The starting design is a 118-residue nanobody modelled against a TonB C-terminal domain-containing protein from Sphingomonas. Every structure and binding effect described here is a computational prediction, with no experimental measurement behind it.

Target sequence: MMIAALLLVGQALPMTPPSDWEPLPHLRLPPSATVPPQFAEFVRNEVREARCTLPKENVALELAVLVGANGRVRRIVPRAIGCPTVEQFAAGIVLRAARDAVRPPAVDTWYQTSVALPRP

Starting nanobody: QWQLVESGGGLVQAGGSLRLSCTASGFTVSKYPTGWYRQTAGNEREWVAFIKLDGGLNYADSVKGRFTISRDNAKNTVYLQMNSLKPEDTAVYYCAALDLFEDFSWHWGQGTPVTVSS

This is the structural model for those sequences.
């Protein structure tokens, strides 16, 4: 199962994640990678100002992360949820948390992770 | 001390073009999501275009096909090329960048006014 996901990721020559993220390994981030308190206020402001609409359910924002064999993040692709500003903020949270914190894979590998979305 | 300074606004006839510039200091524009918002009188700021963390481009539906965002990394500058301007594009245009490391907030310039006359 994990090997099949790695094979799919290893064949992604374009910097684009696989269409199905469920088989991707989960990116393990340190506990200190807390969502900053400013994120909740930012999301509320984006919704309040009608710049985006979030799902009614409190769901996590999924992200696909390409980690190079040297352990560095090469790409972060947030799931498109109709809120590009929030998507980019979430990508920044993951980038900061993953810096020097990811065990290097044997080959460039796509992972999945998520960032909790605050209720509006 | 992040600073963003917009320039290039002005008065232009409908159908005309303008190019806005945003010169940044205190950070490298290519490392952060950076883009443009605008605000019309009596309304809230709306995003217009921005360059994503991965370098991809996003445009609001109201400006797709008419506006182009770009970046010159050597000048630490982000541009907004505005073509086929309409009176409804009249606004104060703000440059913004997302601080990914300190406080996770957007930083804004002071704005540059654009007026499109019919």
């Amino acid at each position: 199962m994990m090997i099949a996901a790695l094979l799919l990721v290893g064949q992604a020559l374009p910097m684009t994640p696989p269409s199905d993220w469920e088989p991707l390994p989960h990116l393990r981030l340190p506990p200190s990678a807390t969502v900053p308190p400013q994120f909740a206020e930012f999301v509320r402001n984006e919704v309040r100002e009608a710049r985006c609409t979030l799902p009614k359910e409190n769901v996590a924002l999924e992200l696909a992360v390409l980690v190079g064999a040297n352990g560095r993040v090469r790409r972060i692709v947030p799931r498109a949820i109709g809120c590009p500003t929030v998507e980019q903020f979430a990508a920044g949270i993951v980038l900061r948390a993953a810096r020097d914190a990811v065990r290097p894979p044997a080959v460039d590998t796509w992972y999945q992770t998520s960032v909790a979305l605050p209720r509006p | 001390q992040w600073q963003l300074v917009e320039s290039g606004g002005g008065l232009v006839q409908a159908g005309g073009s303008l190019r806005l510039s945003c010169t940044a200091s205190g950070f490298t524009v290519s490392k952060y999501p950076t883009g443009w918002y605008r605000q019309t009188a009596g309304n809230e700021r709306e995003w217009v275009a921005f360059i994503k963390l991965d370098g991809g481009l996003n445009y609001a539906d109201s400006v797709k096909g008419r506006f182009t965002i770009s970046r010159d990394n050597a000048k630490n500058t982000v541009y907004l090329q505005m073509n086929s301007l309409k009176p409804e594009d009249t606004a104060v245009y703000y440059c913004a960048a997302l601080d990914l490391f300190e406080d996770f907030s957007w930083h804004w310039g002071q704005g540059t006014p654009v007026t499109v006359s019919s």

Residues are numbered sequentially along each chain, without an antibody numbering scheme. The nanobody sits mainly on the target's helical stretch from P84 to R96. Binder residues P33, F50, K52 and L53 gather around target Q88, while CDR3 covers target F89, G92 and R96 and reaches across to P36 and F42. Binder D54 forms a salt bridge with target R75 on a nearby strand. This design is the first baseline, and any variant that ranks better replaces it.

Q: In the binder's CDR3, L100 rests against target G92. What does L100->F do?

A: The modelled interaction gets stronger, and F100 joins the baseline. The ring keeps the contact with G92 and also reaches target L95, although binder F101 loses a backbone hydrogen bond to target R96. Glycine leaves an open patch on a helix, which a broad, flat ring probably covers better than leucine does.

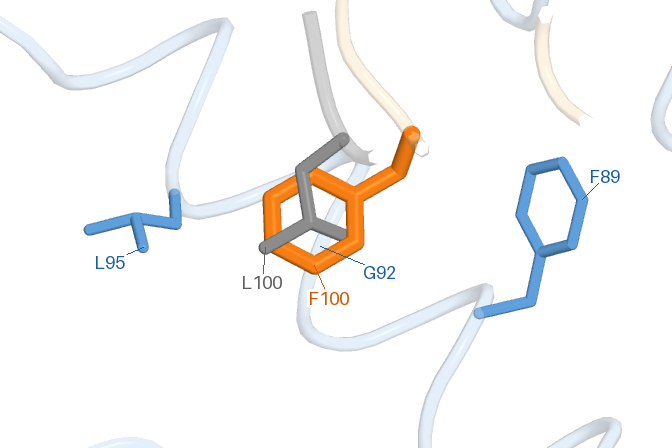
L100->F beside target F89, G92 and L95, with the old side chain gray, the new one orange and target residues blue. Only one of the repeated predictions is pictured each time, with dashes for its possible hydrogen bonds; the text goes by what most predictions agree on, which may be fewer bonds.

Q: Binder F104, also in CDR3, touches target P36, Q38, F89 and R96. How does F104->N fare?

A: It ranks worse, so F104 stays. Asparagine still meets P36 and F89 but no longer reaches Q38 or R96. A short polar amide is likely a poor match for the nonpolar surfaces of proline and phenylalanine.

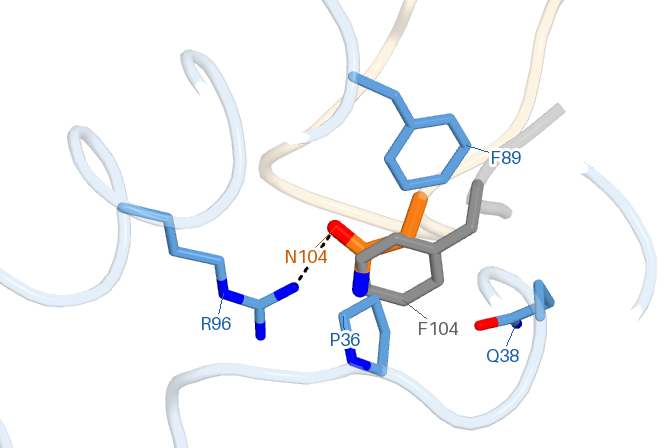
F104->N among target P36, Q38, F89 and R96.

Q: In CDR2, binder F50 lies against target P84 and Q88. What follows from F50->S?

A: The modelled interaction gets much weaker, and the baseline stands. The nanobody can no longer be placed reliably on the target, so there are no new contacts to interpret. Removing the ring plausibly takes away a support at this end of the helix.

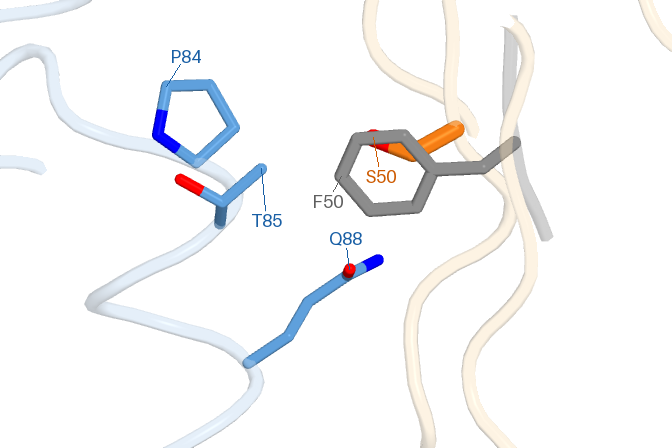
F50->S beside target P84, T85 and Q88.

Q: Binder F100 covers target G92 and L95. What happens with F100->E?

A: This variant ranks far worse and is dropped. No dependable binding arrangement emerges. The likely difficulty is that glutamate would have to shed water to sit on a nonpolar patch, where neither G92 nor L95 can balance its charge.

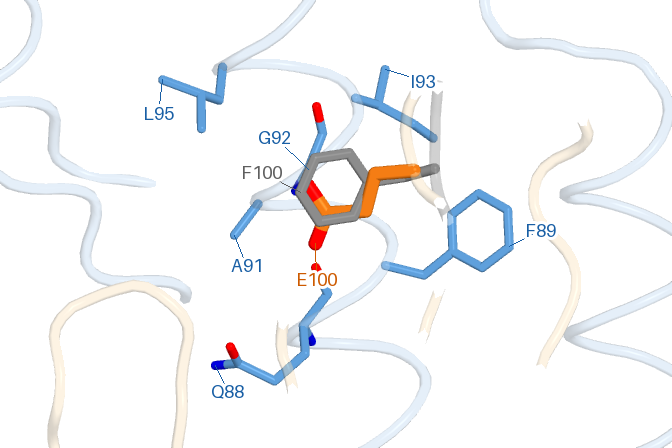
F100->E laid onto the earlier design's pose, with target residues including F89, G92 and L95.

Q: What if binder F50, in contact with target P84 and Q88, takes a larger ring through F50->W?

A: The result ranks worse, and phenylalanine remains. The position of the nanobody is uncertain here too. Aromatic character alone seems insufficient, perhaps because the bulkier indole does not fit the space that a phenyl ring fills.

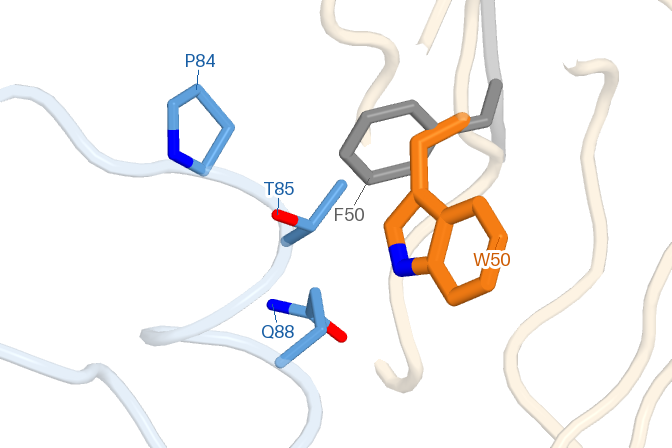
F50->W next to target P84, T85 and Q88.

Q: Binder P33 in CDR1 touches target Q88, F50 meets P84 and Q88, and D54 pairs with R75. What do P33->S, F50->M and D54->I do together?

A: They make the modelled interaction far weaker, and none is kept. The complex has no trustworthy geometry. The variant disturbs the surroundings of Q88 and removes a salt bridge at once, so the loss cannot be assigned to any single substitution.

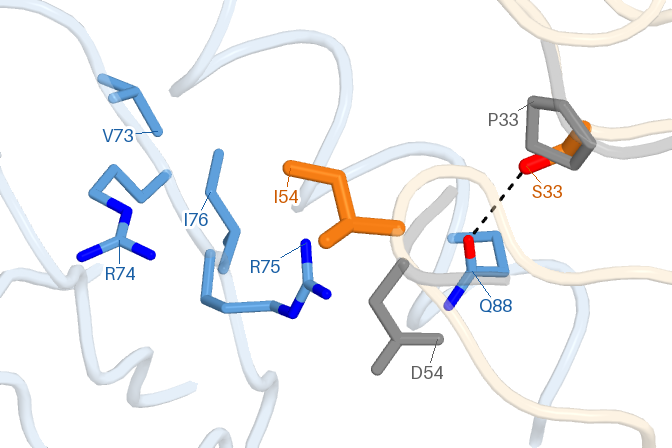
D54->I and P33->S with target V73, R74, R75, I76 and Q88.

Q: Along the target helix, binder F50 contacts P84 and Q88, L98 contacts Q88 and F89, and F100 contacts G92 and L95. How does the combination F50->Y, L98->Y and F100->L rank?

A: Far worse, leaving the baseline as it is. The prediction does not settle on a docking position. Leucine at 100 has already ranked below phenylalanine, and the tyrosines may add crowding or bury unpaired hydroxyls, but their separate effects are unknown.

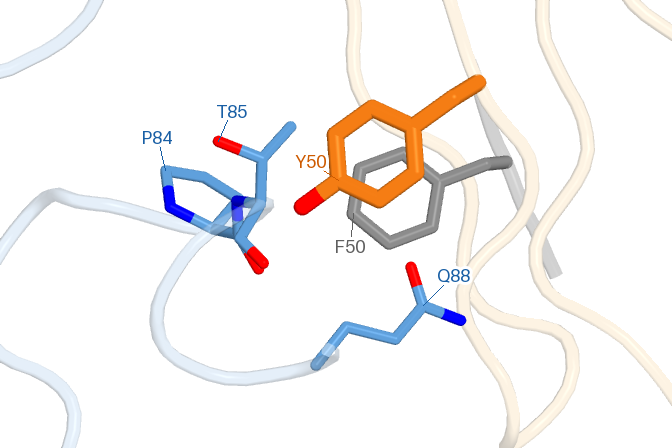
F50->Y beside target P84, T85 and Q88.

Q: In CDR3, binder F101 leans on target R96, E102 has no lasting contact, and F104 touches target P36, Q38, F89 and R96. What comes of F101->E, E102->Y and F104->I?

A: The variant ranks better, and all three substitutions enter the baseline. E101 forms a salt bridge with target R99, Y102 finds no regular partner, and I104 touches the same residues as the ring it replaces. An acid suits this arginine-bearing end of the helix, so the new charge pair is a plausible cause, though this variant does not isolate it.

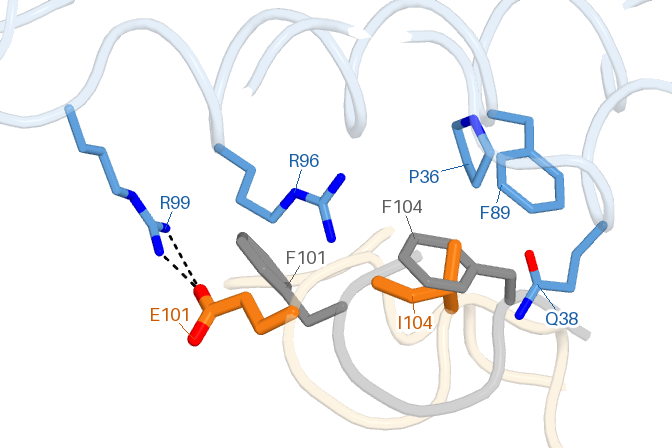
F104->I and F101->E with target P36, Q38, F89, R96 and R99.

Q: Binder F50 now sits against target T85 and Q88, L98 against Q88 and F89, and F100 against G92 and L95. What is the effect of F50->R, L98->I and F100->L?

A: A much weaker modelled interaction results, and the set is discarded. No reliable placement is found. Arginine brings a charge to a position that held a nonpolar ring, while the other substitutions reshape the surface facing the helix. Any of them could contribute.

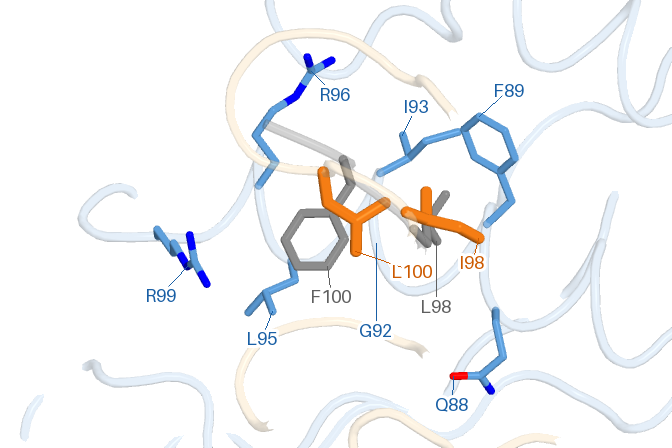
F100->L and L98->I laid onto the earlier design's pose, with target residues including Q88, F89, G92 and L95.

Q: Binder S30 in CDR1 makes no persistent contact with the target. Does S30->D change the ranking?

A: It stays about the same, and the baseline keeps serine. Aspartate does not engage the target either, so its charge probably remains in water, with little to gain or lose on binding.

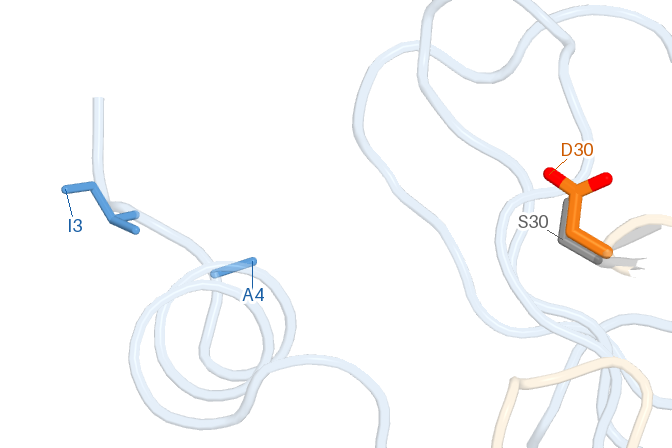
S30->D shown with target I3 and A4.

Q: Binder D54 in CDR2 lies against target R75 and forms a salt bridge with it. What does D54->F do?

A: The modelled interaction strengthens, so F54 is carried forward. The salt bridge is gone, but the ring spreads over target V73, R74, R75 and I76 and also touches L95. Burying the nonpolar surface between strand and helix appears to be worth more than the charge pair, which must compete with water.

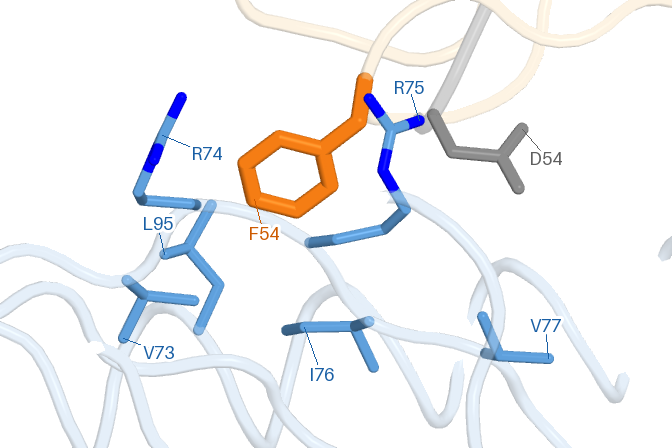
D54->F with target V73 through V77 and L95.

Q: Binder F50 touches target P84 and Q88, K52 touches Q88, and L98 touches F89. How do F50->Q, K52->D and L98->H fare as a set?

A: They rank far worse and are not adopted. The model offers no convincing bound arrangement. Two hydrophobic side chains become more polar and a long base becomes a short acid, which together probably undo the fit around Q88 and F89.

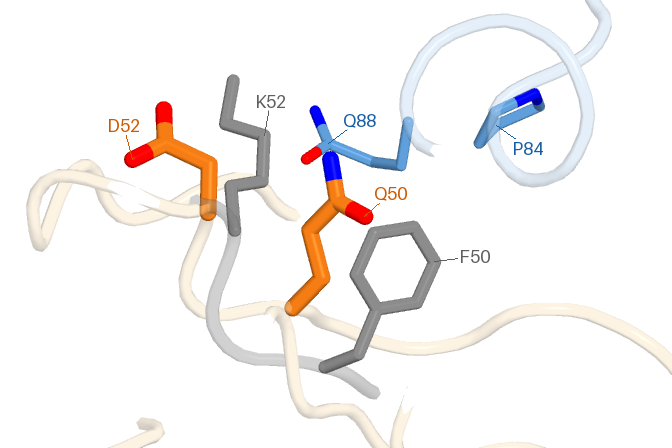
F50->Q and K52->D near target P84 and Q88.

Q: Binder F54 spans target V73 through I76 and L95. What happens with F54->G?

A: The modelled interaction weakens sharply, and F54 stays. Glycine holds no consistent contact with the target. It supplies neither the ring's surface nor aspartate's charge and may also loosen the loop, supporting the idea that the side chain here does real work.

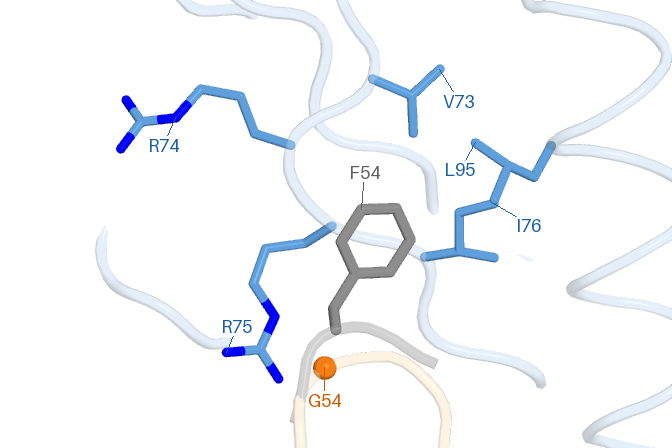
F54->G beside target V73, R74, R75, I76 and L95.

Q: In the current baseline, binder I104 contacts target P36, Q38 and F89. What does the reversal I104->F show?

A: The ranking is essentially unchanged, so I104 is retained. Phenylalanine keeps those contacts and adds target R96 without a clear benefit. Either hydrophobic side chain seems adequate, which suggests that the earlier gain from three CDR3 substitutions owes more to position 101 or 102.

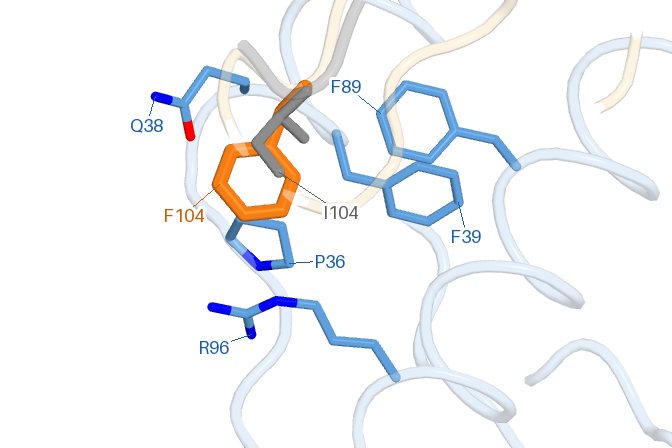
I104->F among target P36, Q38, F39, F89 and R96.

Q: Binder L98 meets target F89, E101 pairs with R99, and D103 only grazes Q38. What follows from L98->R, E101->R and D103->Y?

A: This combination ranks far worse, and the baseline holds. Its binding geometry is unresolved. Arginine at 98 would put a charge beside a nonpolar ring, and arginine at 101 would turn attraction to target R99 into repulsion. Both are plausible costs, but neither is tested alone.

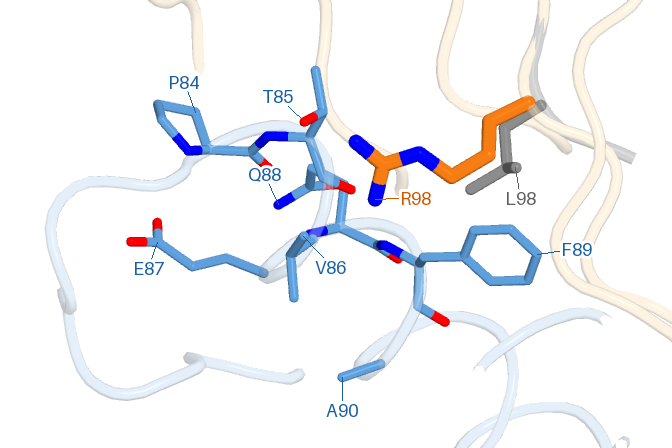
L98->R laid onto the earlier design's pose, with target P84 through A90.

Q: Binder L53 in CDR2 makes a backbone hydrogen bond to target Q88 and nestles against A91 and L95. How does its isomer do, in L53->I?

A: The modelled interaction gets weaker, so leucine is kept. The hydrogen bond and the A91 contact survive, but the L95 contact is lost. Isoleucine branches closer to the backbone and carries less bulk at its tip, which probably leaves it short of L95.

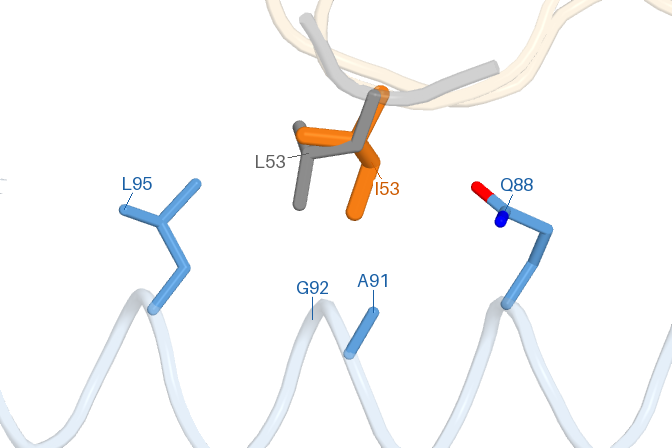
L53->I beside target Q88, A91, G92 and L95.

Q: Binder P33 rests on target Q88, L98 on F89, and I104 on P36, Q38 and F89. What do P33->A, L98->G and I104->D do together?

A: The variant ranks far worse and is set aside. It cannot be docked with any certainty. Target F89 would lose one hydrophobic neighbor and see another become an acid, a likely penalty, although the loss of proline may matter too.

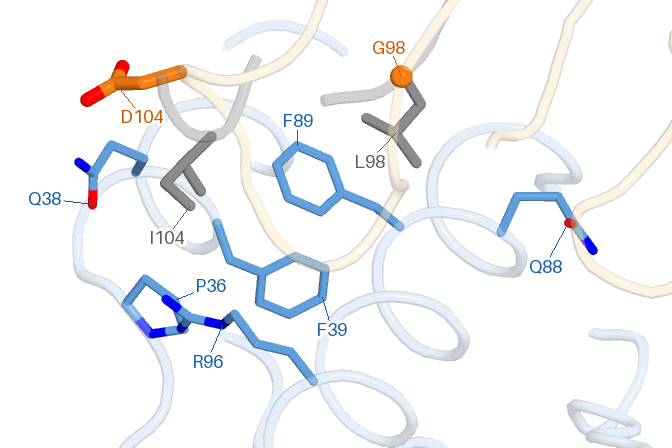
I104->D and L98->G laid onto the earlier design's pose, with target residues including P36, Q38 and F89.

Q: Binder N58 in CDR2 now just brushes target P84. What is the effect of N58->M?

A: The modelled interaction is about as strong as before, and N58 remains. Methionine makes fuller contact with P84, and binder L98 picks up target Q88. These added contacts do not explain the level ranking.

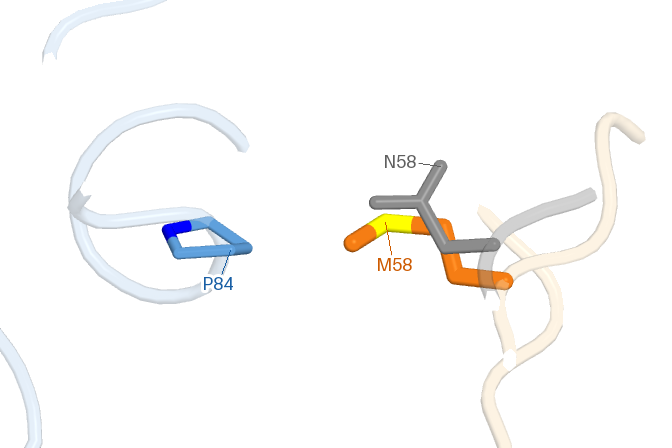
N58->M next to target P84.

Q: Binder F50 still lies against target P84 and Q88. What does F50->S do in a baseline that now carries F54, E101, Y102 and I104?

A: It ranks worse, so F50 is retained. Serine makes no sustained contact, and a new contact between binder framework residue Y37 and target T85 does not make up the difference. The penalty is smaller than for the same substitution earlier, perhaps because the contacts added since then help hold the nanobody in place.

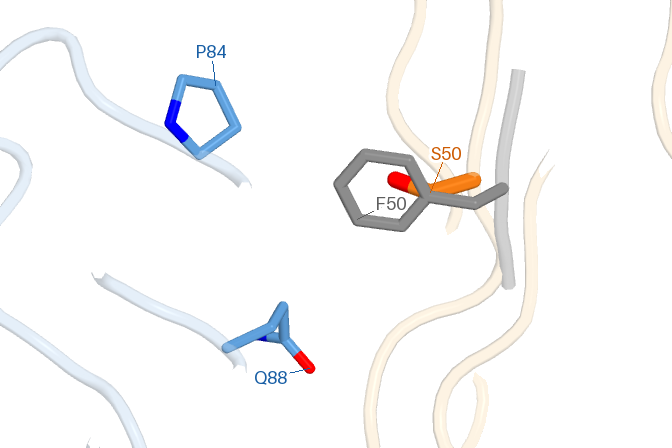
F50->S with target P84 and Q88.

The best design overall carries D54->F, L100->F, F101->E, E102->Y and F104->I. It ranks far better than the start, and its interface is predicted with moderate confidence.

Final nanobody: QWQLVESGGGLVQAGGSLRLSCTASGFTVSKYPTGWYRQTAGNEREWVAFIKLFGGLNYADSVKGRFTISRDNAKNTVYLQMNSLKPEDTAVYYCAALDFEYDISWHWGQGTPVTVSS

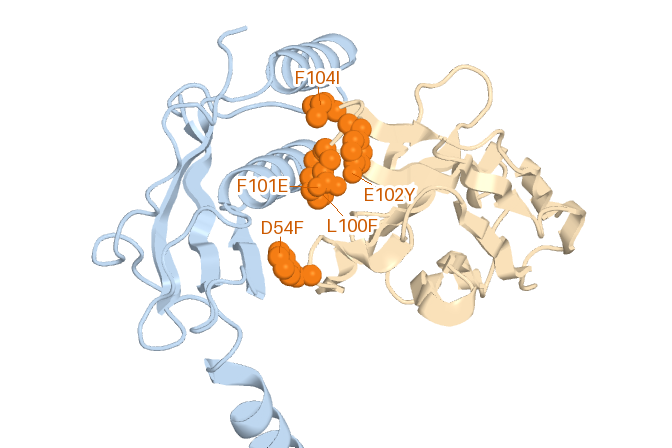
The whole final complex, with the target pale blue, the binder pale orange and the side chains that differ from the start as orange spheres.

Against this target, the predictions favor well-fitted hydrophobic side chains along the helix and the neighboring strand. Phenylalanine is the preferred residue among those tried at three binder positions: 50, against target P84 and Q88; 54, across target V73 through I76 and L95; and 100, over target G92 and L95. Shape counts as well as hydrophobicity, since tryptophan at 50 and isoleucine in place of leucine at 53 both rank worse.

Around target F89, the predictions accept either isoleucine or phenylalanine at binder position 104. They also appear to favor leucine at 98 and an acid at 101 facing target R99, although those positions change only in combinations. Binder positions 30 and 58 are indifferent to the substitutions tried. The predictions argue against stripping the ring from 50 or 54, placing a charge at 100, or putting a small polar residue at 104. They favor keeping this central surface nonpolar and closely fitted, with a complementary charge at its edge.